The site on this gammaproteobacterial peptidyl-prolyl cis-trans isomerase poses a mixed chemical problem. Aliphatic side chains on its strands lie beside exposed backbone groups and several glutamates, so a binder has to cover greasy surface without stranding its polar neighbours.

Target sequence: MHIEKDIVVSIHYRLNDDQGNEIENSFGNEPMVYLHGHNNMIPGLEKELEGKQPGDQFKVSVSPEDGYGPYVDGLKQQIPSEGFEGLDPKIGMEFTADTENGPIQVRVLEITEEFVTVDGNHPFAGKTLHFDVDITEIRDATPTELDHGHIHAGGGCCGSEEPEEEEEEAVVEEAPAKEDKPEEGTCCGGCH

Starting minibinder, 63 residues: SPSSFEKFMIKLFKELYRLYKKLKKEIGDNPEKRRELRKIFAKIFLDLLQILRRHHGYRRIFQ

Backbone model:
């Protein structure tokens, strides 16, 4: 079995910047899991994963165009300092500001008495990303994962906050054909 | 290259900053009114910043 559209892929990775500084490292934690061919992975990485199989390893450098996009100068703005009352902003600090249109994560670039200059860009915007990738596991996607276009981690069936709950419970059934117990159905039925 | 929406948002930020400066000048040396003005505009600027960031989106590897 090789990586292609509709395959669920588990990887470990190490991510470095152009200066060789380690930005992120999945080793020692749970692998990253995604559904291939459904825009769940940055293009530059997904392209290199195509046709690979478990046990394969590779290195790839991903340009901003194939990664997290260009740096957007318009996302750097001077905000009146009263917008940060009670937060004690410091240069380099990242925090989440609540807005009428949802939260935004920003990084503080400069502070004056009147203004705080913030950067709303994704931390990886405009960066070339250097990945070391290990492919640990692949499997076929479930019909529900294909229908939704993404994997389903374990979780609630139908909570007010969990939109993807129903399918993970079915995965925990080791012998789905042996027992037609309605417990998963009861859970899902209670949520619908 | 900036999209039509991005160009519009950049122009909007500039016009709002001009309005902020104009209102600050009209208020003069009234600390309470200036503080109120800054609070209002901080909310507006942060809200617009969120809208612009949402338009550019964020990539999917770390959703």
């Amino acid at each position: 079995m090789h990586i292609e559209k509709d395959i669920v892929v588990s990887i470990h990775y190490r991510l470095n910047d152009d200066q060789g500084n380690e930005i992120e490292n999945s080793f020692g934690n749970e692998p990253m899991v995604y559904l291939h061919g459904h825009n769940n992975m940055i293009p530059g990485l997904e392209k290199e994963l195509e046709g690979k199989q478990p046990g394969d390893q590779f290195k790839v450098s991903v340009s901003p165009e194939d990664g997290y996009g260009p740096y957007v100068d318009g996302l750097k703005q001077q905000i009146p300092s009263e917008g940060f009352e009670g937060l004690d902003p410091k240069i380099g600090m990242e925090f989440t500001a609540d807005t009428e249109n949802g939260p935004i994560q920003v990084r503080v670039l400069e502070i004056t008495e009147e203004f705080v200059t913030v950067d709303g860009n994704h931390p990886f915007a405009g960066k070339t990303l250097h990945f070391d990738v290990d492919i640990t596991e692949i499997r076929d996607a479930t019909p529900t994962e294909l229908d939704h276009g993404h994997i389903h981690a374990g979780g609630g069936c139908c909570g007010s906050e969990e939109p993807e709950e129903e399918e993970e419970e079915a995965v925990v059934e080791e012998a789905p054909a042996k027992e037609d117990k309605p417990e998963e159905g009861t859970c899902c039925g209670g949520c619908h | 290259s900036p999209s039509s929406f991005e160009k519009f948002m950049i122009k909007l930020f500039k016009e709002l900053y001009r309005l902020y400066k104009k209102l600050k000048k009209e208020i003069g040396d009234n600390p309470e009114k200036r503080r109120e003005l800054r609070k209002i505009f901080a909310k507006i600027f942060l809200d617009l910043l969120q809208i612009l960031r949402r338009h550019h989106g964020y990539r999917r590897i770390f959703q």

The binder's second helix makes most of the contacts, running from the target's Glu82 and Glu85 across Pro80, Ile79 and Ile104 to Leu75. Its first helix lies alongside, and its C-terminal tail extends toward the target's Tyr68. All structures and effects on binding described here come from computation rather than experiment. Each trial mutates the parent, meaning the best design so far, and is compared with it.

## Trial 1: L49M and R53Q

Binder Leu49 rests on the target's Leu75, Gln77 and Ile104, while Arg53 touches Leu75 and Ile104 and hydrogen-bonds to the target backbone at Gln105 and Gly120. Swapped into the parent, L49M and R53Q boost predicted binding, and both carry forward.

Met49 additionally reaches target Val118, and Gln53 keeps the arginine's contacts without its charge. Deeper packing by flexible methionine is a plausible reason, though neither mutation is tested alone.

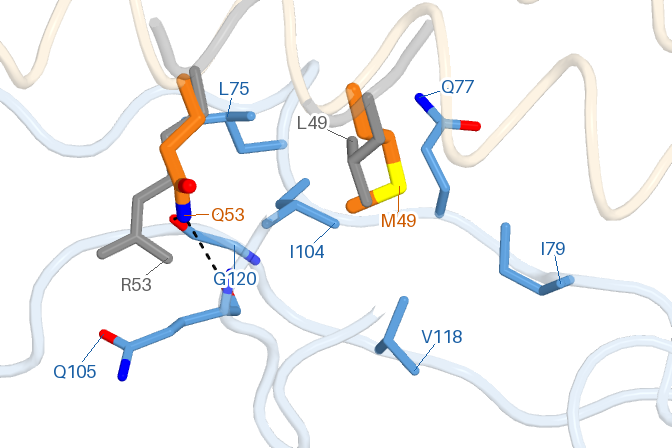
L49M and R53Q, with old side chains in gray, new ones in orange, and target residues including Leu75, Ile104 and Val118 in blue. Only one of the repeated predictions is pictured each time, with dashes for its possible hydrogen bonds; the text counts only contacts that most of the models share.

## Trial 2: Q53V and F62L

Binder Gln53 holds those backbone hydrogen bonds, and Phe62 nestles among the target's Met32, Met41, Leu45, Tyr68 and Phe131. The way I see it, Q53V with F62L is a predicted loss for binding.

Val53 retains the packing but cannot make the hydrogen bonds, and Leu62 only grazes the target. Both replacements may simply be too small.

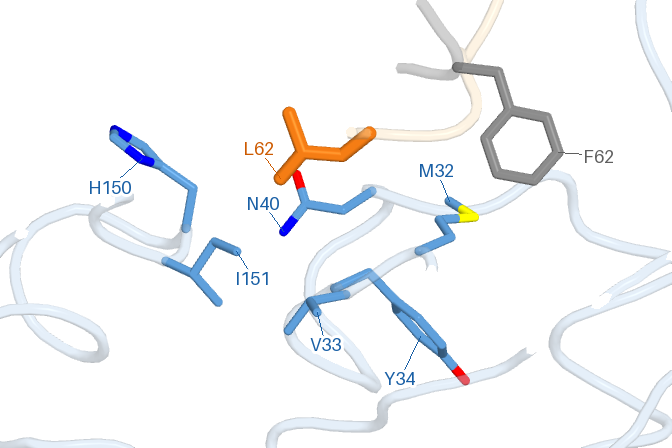
F62L near target Met32, Val33 and Asn40, with the old binder laid onto the new pose.

## Trial 3: R38K, I51L and Q53F

Binder Arg38 pairs with target Glu82 and hydrogen-bonds to Ser81 and the Glu114 backbone. Ile51 touches target Asn101, and Gln53 reaches the target backbone. If I had to sum up the prediction for R38K, I51L and Q53F in a word, it would be worse.

Lys38 switches its salt bridge to target Glu114, Leu51 keeps its neighbour, and Phe53 packs without hydrogen bonding. I suspect the lost polar contacts or the rigid ring's fit, but cannot separate them.

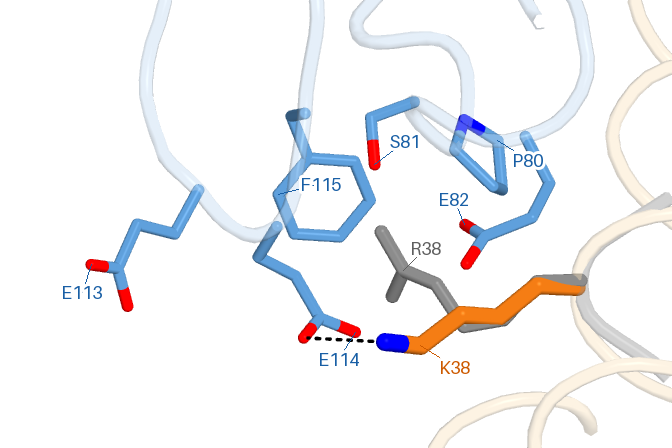
R38K beside target Pro80, Ser81, Glu82 and Glu114.

## Trial 4: M49V and F62W

Binder Met49 extends to target Val118, and Phe62 occupies the hydrophobic cluster around target Met41. With M49V and F62W under evaluation, the result is a looser predicted binder than the parent.

The pose shifts, Val49 loses target Leu75 and Val118, and Trp62 merely brushes target Asn40. Valine probably lacks the reach, while the indole may not fit where the phenyl ring sits.

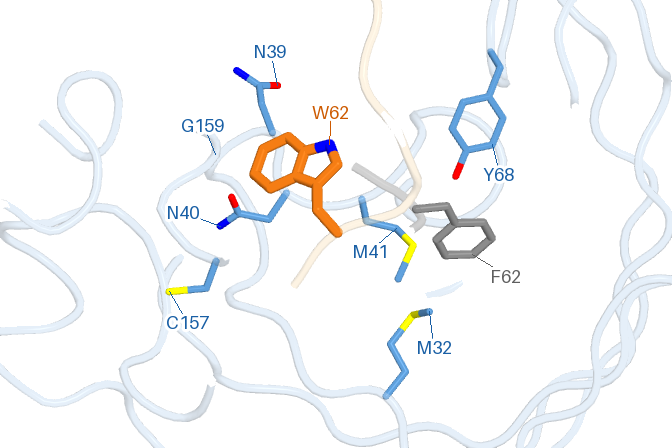
F62W with target Met32, Asn40, Met41 and Tyr68.

## Trial 5: K24Q, L46M and R60K

Binder Lys24 forms a salt bridge with target Glu114. Leu46 skims the target's Thr99 and Ile104, and Arg60 its Tyr68. The computed verdict on K24Q, L46M and R60K is reduced binding.

Met46 gains packing against target Ile79 and Val106, but Gln24 and Lys60 have no lasting partners, and binder Phe62 lets go of target Tyr68. The losses apparently outweigh the gain, though the contacts do not single out a cause.

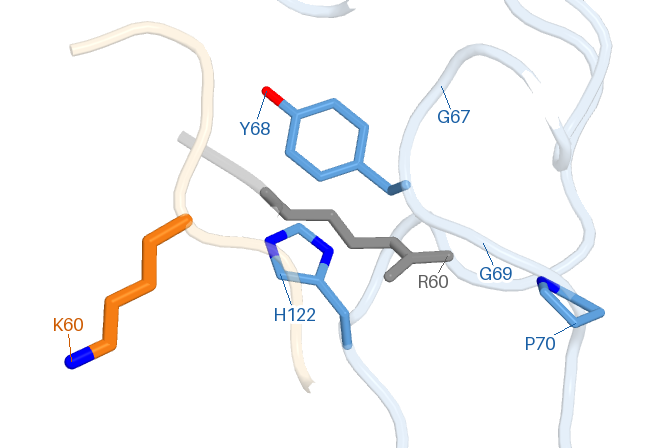
R60K near target Tyr68, Pro70 and His122.

## Trial 6: Q50E, H56E and I61Y

Binder Gln50 lies along the target loop at Asn101, hydrogen-bonding to its backbone. His56 touches target Val72, and Ile61 target Asn40 and Met41. Given Q50E, H56E and I61Y, the variant is expected to surpass the parent in binding, and all three are kept.

Glu50 retains target Thr99 and Ile104, Glu56 stays on Val72, and Tyr61 hardly engages. The benefit may instead come from a shift in pose, which brings binder Glu6 to the target backbone at Asp73 and Gly74, and binder Ile10 against Gly74.

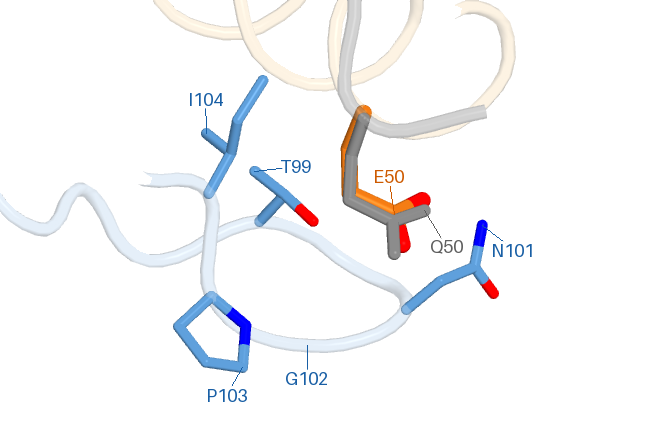
Q50E beside target Thr99, Asn101 and Ile104.

## Trial 7: K21R and F45I

Binder Lys21 has no consistent partner, while Phe45 covers target Ile79 and Pro80. Introduced into the parent, K21R and F45I strengthen modelled binding, and both carry forward.

Arg21 remains unengaged, and Ile45 sits on target Gln77 and Ile79. Binder Tyr17 now hydrogen-bonds to Gln77, and binder Phe41 meets Pro80. My inference is that the smaller isoleucine lets its neighbours settle against the target.

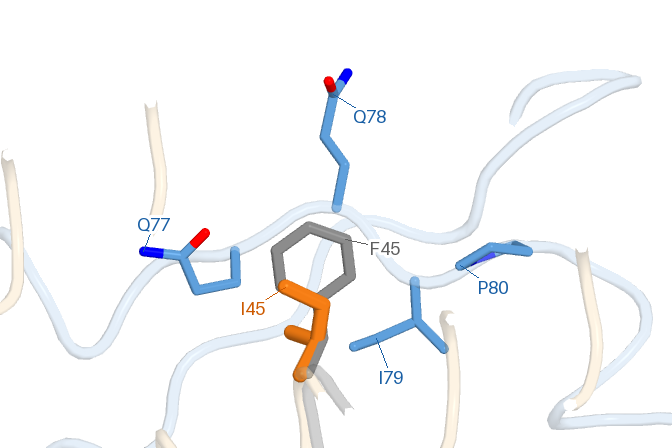
F45I against target Gln77, Gln78, Ile79 and Pro80.

## Trial 8: Q53N and Y61Q

In this parent, Gln53 crosses target Leu75 and Ile104 to bond with the Gly120 backbone, and Tyr61 leans on target Tyr68. As I read the prediction, Q53N with Y61Q is a loss for binding.

Asn53 scarcely reaches the target, and Gln61 moves to target Met32 and Met41 as the pose changes. Asparagine keeps the amide but is a methylene shorter, which suggests that length matters here.

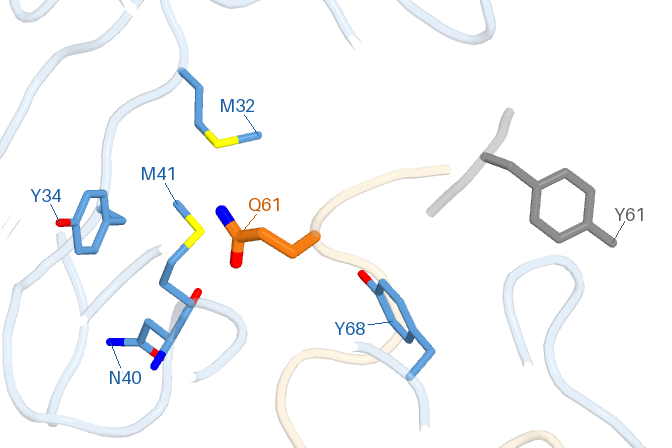
Y61Q near target Met32, Met41 and Tyr68, with the old binder superposed on the new pose.

## Trial 9: Y20K and E50F

Binder Tyr20 lies against target Phe115, and Glu50 against target Thr99, Asn101 and Ile104. In a word, predicted binding with Y20K and E50F is worse.

Phe50 adds contacts with target Gly102 and Pro103, but Lys20 abandons Phe115, and binder Lys24 loses its salt bridge. Giving up the aromatic pairing seems the likelier cost, since lysine offers no comparable flat surface.

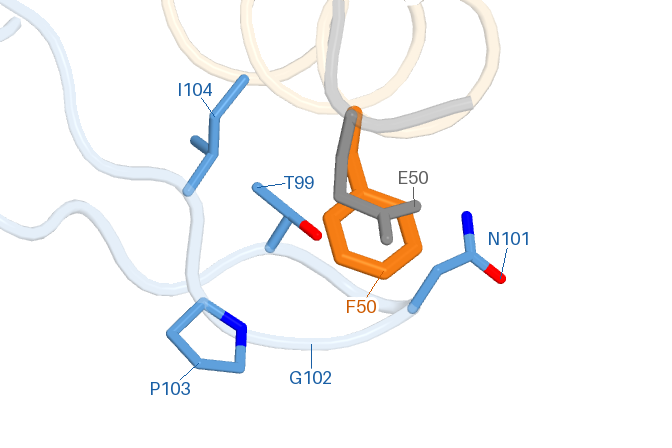
E50F along target Thr99, Asn101, Gly102, Pro103 and Ile104.

## Trial 10: F41Y and Q53M

Binder Phe41 touches target Pro80, and Gln53 hydrogen-bonds to target Gly120. Here F41Y and Q53M give a binder predicted to be about as tight as the parent, which stays in place.

Tyr41 keeps the proline contact, and Met53 packs against target Leu75, Ile104 and Gly120. The hydrogen bond therefore looks dispensable, provided a long, unbranched side chain fills the same space.

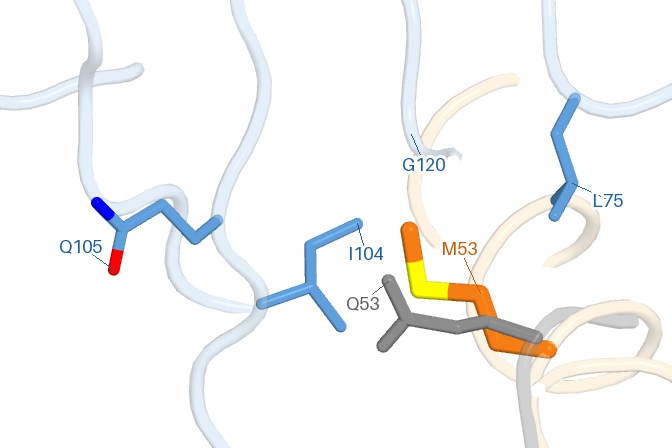
Q53M among target Leu75, Ile104, Gln105 and Gly120.

## Trial 11: E50F and R54N

Binder Glu50 contacts target Thr99, Asn101 and Ile104, whereas Arg54 just brushes Asn101. The verdict on E50F with R54N is essentially unchanged predicted binding, so neither is kept.

Phe50 again spreads over the target loop, and Asn54 makes no stable contact. The ring seems tolerated without adding much, which points toward Y20K as the problem in trial 9 without proving it.

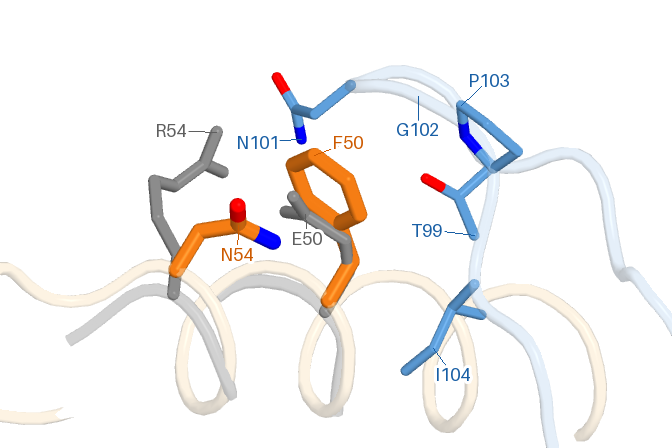
E50F and R54N near target Asn101, Pro103 and Ile104.

## Trial 12: K24L and R54K

Binder Lys24 pairs with target Glu114, and Arg54 sits at the edge of target Asn101. Given K24L and R54K, the variant is expected to roughly equal the parent in binding, and is not carried forward.

Leu24 gives up the salt bridge, while Lys54 hydrogen-bonds to the Asn101 backbone. Either these effects cancel or both are small, as is common for polar contacts competing with water.

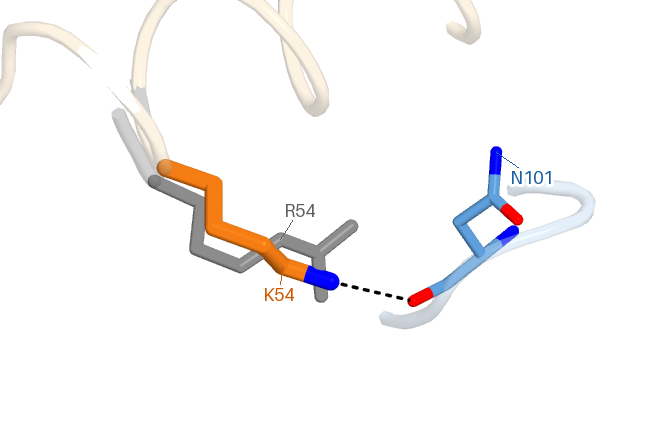
R54K beside target Asn101.

## Trial 13: I45F and L46N

Binder Ile45 and Leu46 share target Ile79, the first also touching Gln77 and the second Ala97. Placed in the parent, I45F and L46N severely impair predicted binding.

Phe45 keeps the same partners, but Asn46 leaves Ile79 and hydrogen-bonds to the target's Asp98 backbone. The pose shifts and salt bridges rearrange. An amide is probably a poor cover for this hydrophobic spot, and restoring the bulky phenylalanine may add to the cost.

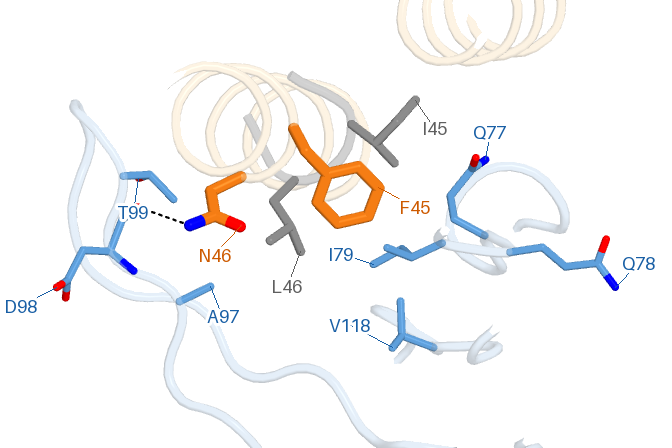
I45F and L46N with target Gln77, Ile79, Ala97 and Asp98.

## Trial 14: F13A and A42H

Binder Phe13 lies over target Gln77, and Ala42 sets its methyl against target Pro80. To my eye, F13A with A42H is a large loss for modelled binding.

Ala13 hardly reaches Gln77. His42 contacts target Ile79, Pro80 and Gly83, even making a backbone hydrogen bond, yet the binder moves and its Tyr17 loses its bonds to target Gln77 and Gln78. Plausibly one mutation leaves a gap while the other wedges the surfaces apart.

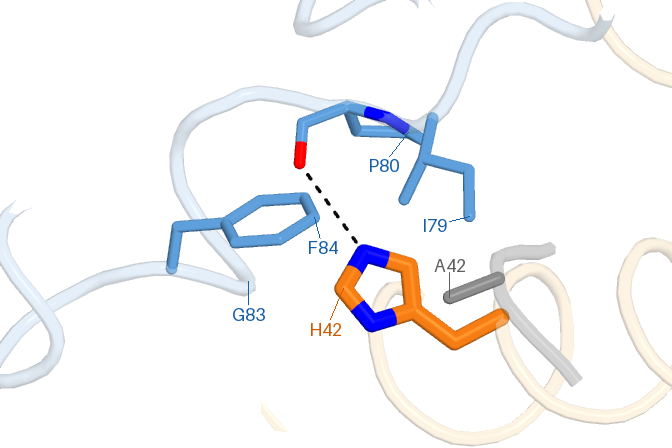
A42H beside target Ile79, Pro80, Gly83 and Phe84.

## Trial 15: E56Y and R60E

Binder Glu56 touches target Val72, and Arg60 has no settled contact. My one word for the predicted effect of E56Y and R60E would be neutral, and the parent stands.

Tyr56 adds target Pro70 and Glu60 hydrogen-bonds to target His122, while binder Tyr58 leaves target Tyr68. This end of the binder seems to trade contacts with little net effect.

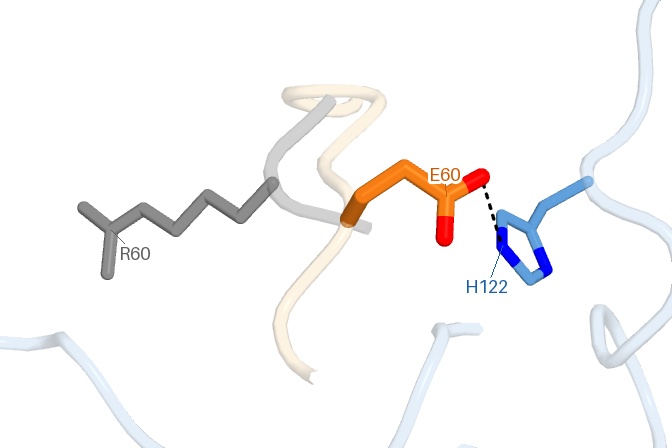
R60E beside target His122, with the old binder overlaid on the new pose.

## Trial 16: R35N, M49S and E56S

Binder Arg35 pairs with target Glu85, Met49 fills the space among target Leu75, Gln77, Ile104 and Val118, and Glu56 meets target Val72. Evaluated together, R35N, M49S and E56S yield a far looser predicted binder than the parent.

All three shorter side chains make only glancing contacts, and binder Ala42 comes off target Pro80. I suspect that emptying the methionine's hydrophobic niche costs most, although the salt bridge disappears too.

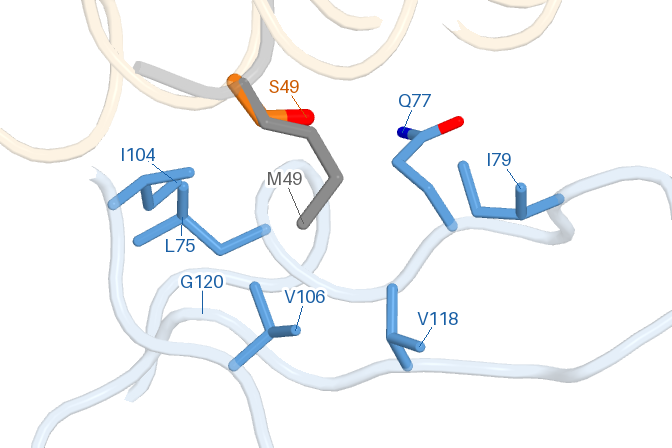
M49S among target Leu75, Gln77, Ile104 and Val118.

## Trial 17: A42E and L52R

Binder Ala42 abuts target Pro80, and Leu52 covers target Val72, Gly74 and Leu75. The computed verdict on A42E with L52R is greatly reduced binding.

No reliable arrangement of the complex emerges, so there are no new contacts to interpret. On chemical grounds, either long, charged side chain could crowd these largely nonpolar spots and be costly to strip of water.

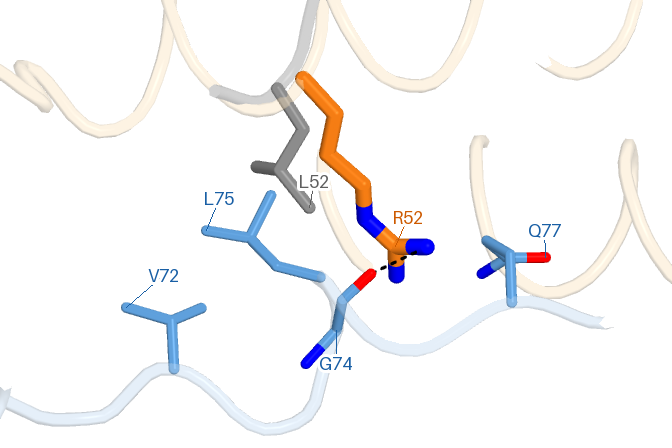
L52R with target Val72, Gly74, Leu75 and Gln77.

## Trial 18: R35K and Y61R

Binder Arg35 bridges to target Glu85, and Tyr61 rests on target Tyr68. Given R35K and Y61R, the variant is expected to bind about as well as the parent, which is retained.

Lys35 preserves the salt bridge, suggesting that either cation serves. Arg61 finds no regular partner, so the tyrosine's contact probably contributes little.

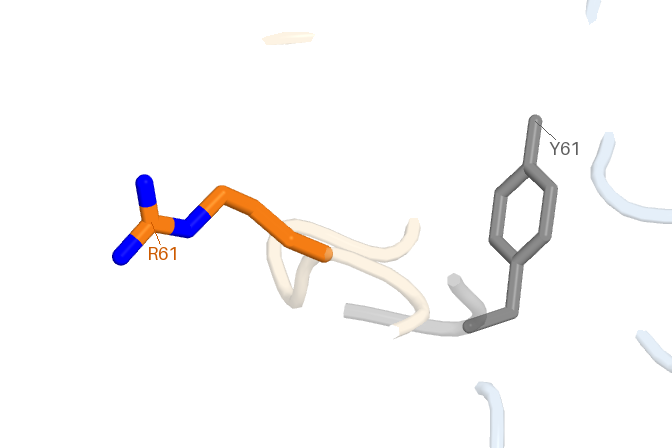
Y61R, with the old binder laid onto the new pose and no target residue near enough to draw.

## What this target wants

The best design is that of trial 7, carrying K21R, F45I, L49M, Q50E, R53Q, H56E and I61Y. It is predicted to bind far better than the start, with a confidently modelled interface.

Final sequence: SPSSFEKFMIKLFKELYRLYRKLKKEIGDNPEKRRELRKIFAKIILDLMEILQRHEGYRRYFQ

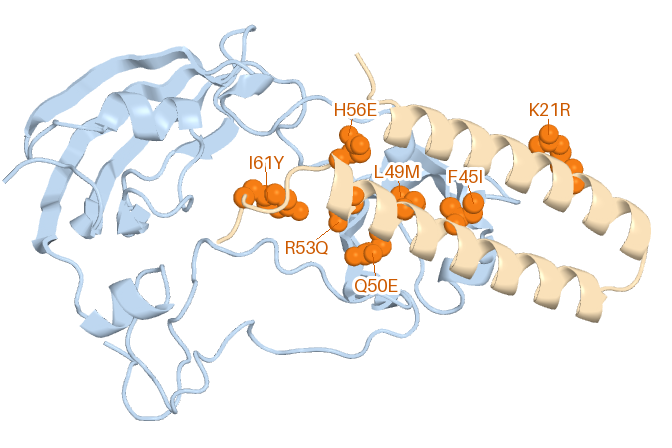
The whole final complex, with the target pale blue, the binder pale orange, and side chains that differ from the start as orange spheres.

The predictions favor an aliphatic face on the binder's second helix: small Ala42 against target Pro80, Ile45 and Leu46 around target Ile79, Met49 reaching target Val118, and Leu52 over target Leu75. Binder position 53 suits a long, unbranched side chain, such as glutamine or methionine, that reaches target Gly120. Because mutations always come in groups, these assignments remain inferences.

Around that core, the favored design keeps the first helix's aromatic Phe13, Tyr17 and Tyr20 against the target's Gln77, Gln78 and Phe115, and cations at binder positions 35, 38 and 39 facing target Glu82 and Glu85. Binder positions 50, 54, 56 and 61 appear more forgiving. The changes to avoid are shortening the side chains at binder positions 49 and 53, stripping aromatic rings from the first helix, adding bulk at 42, and putting polar or charged groups into the aliphatic face.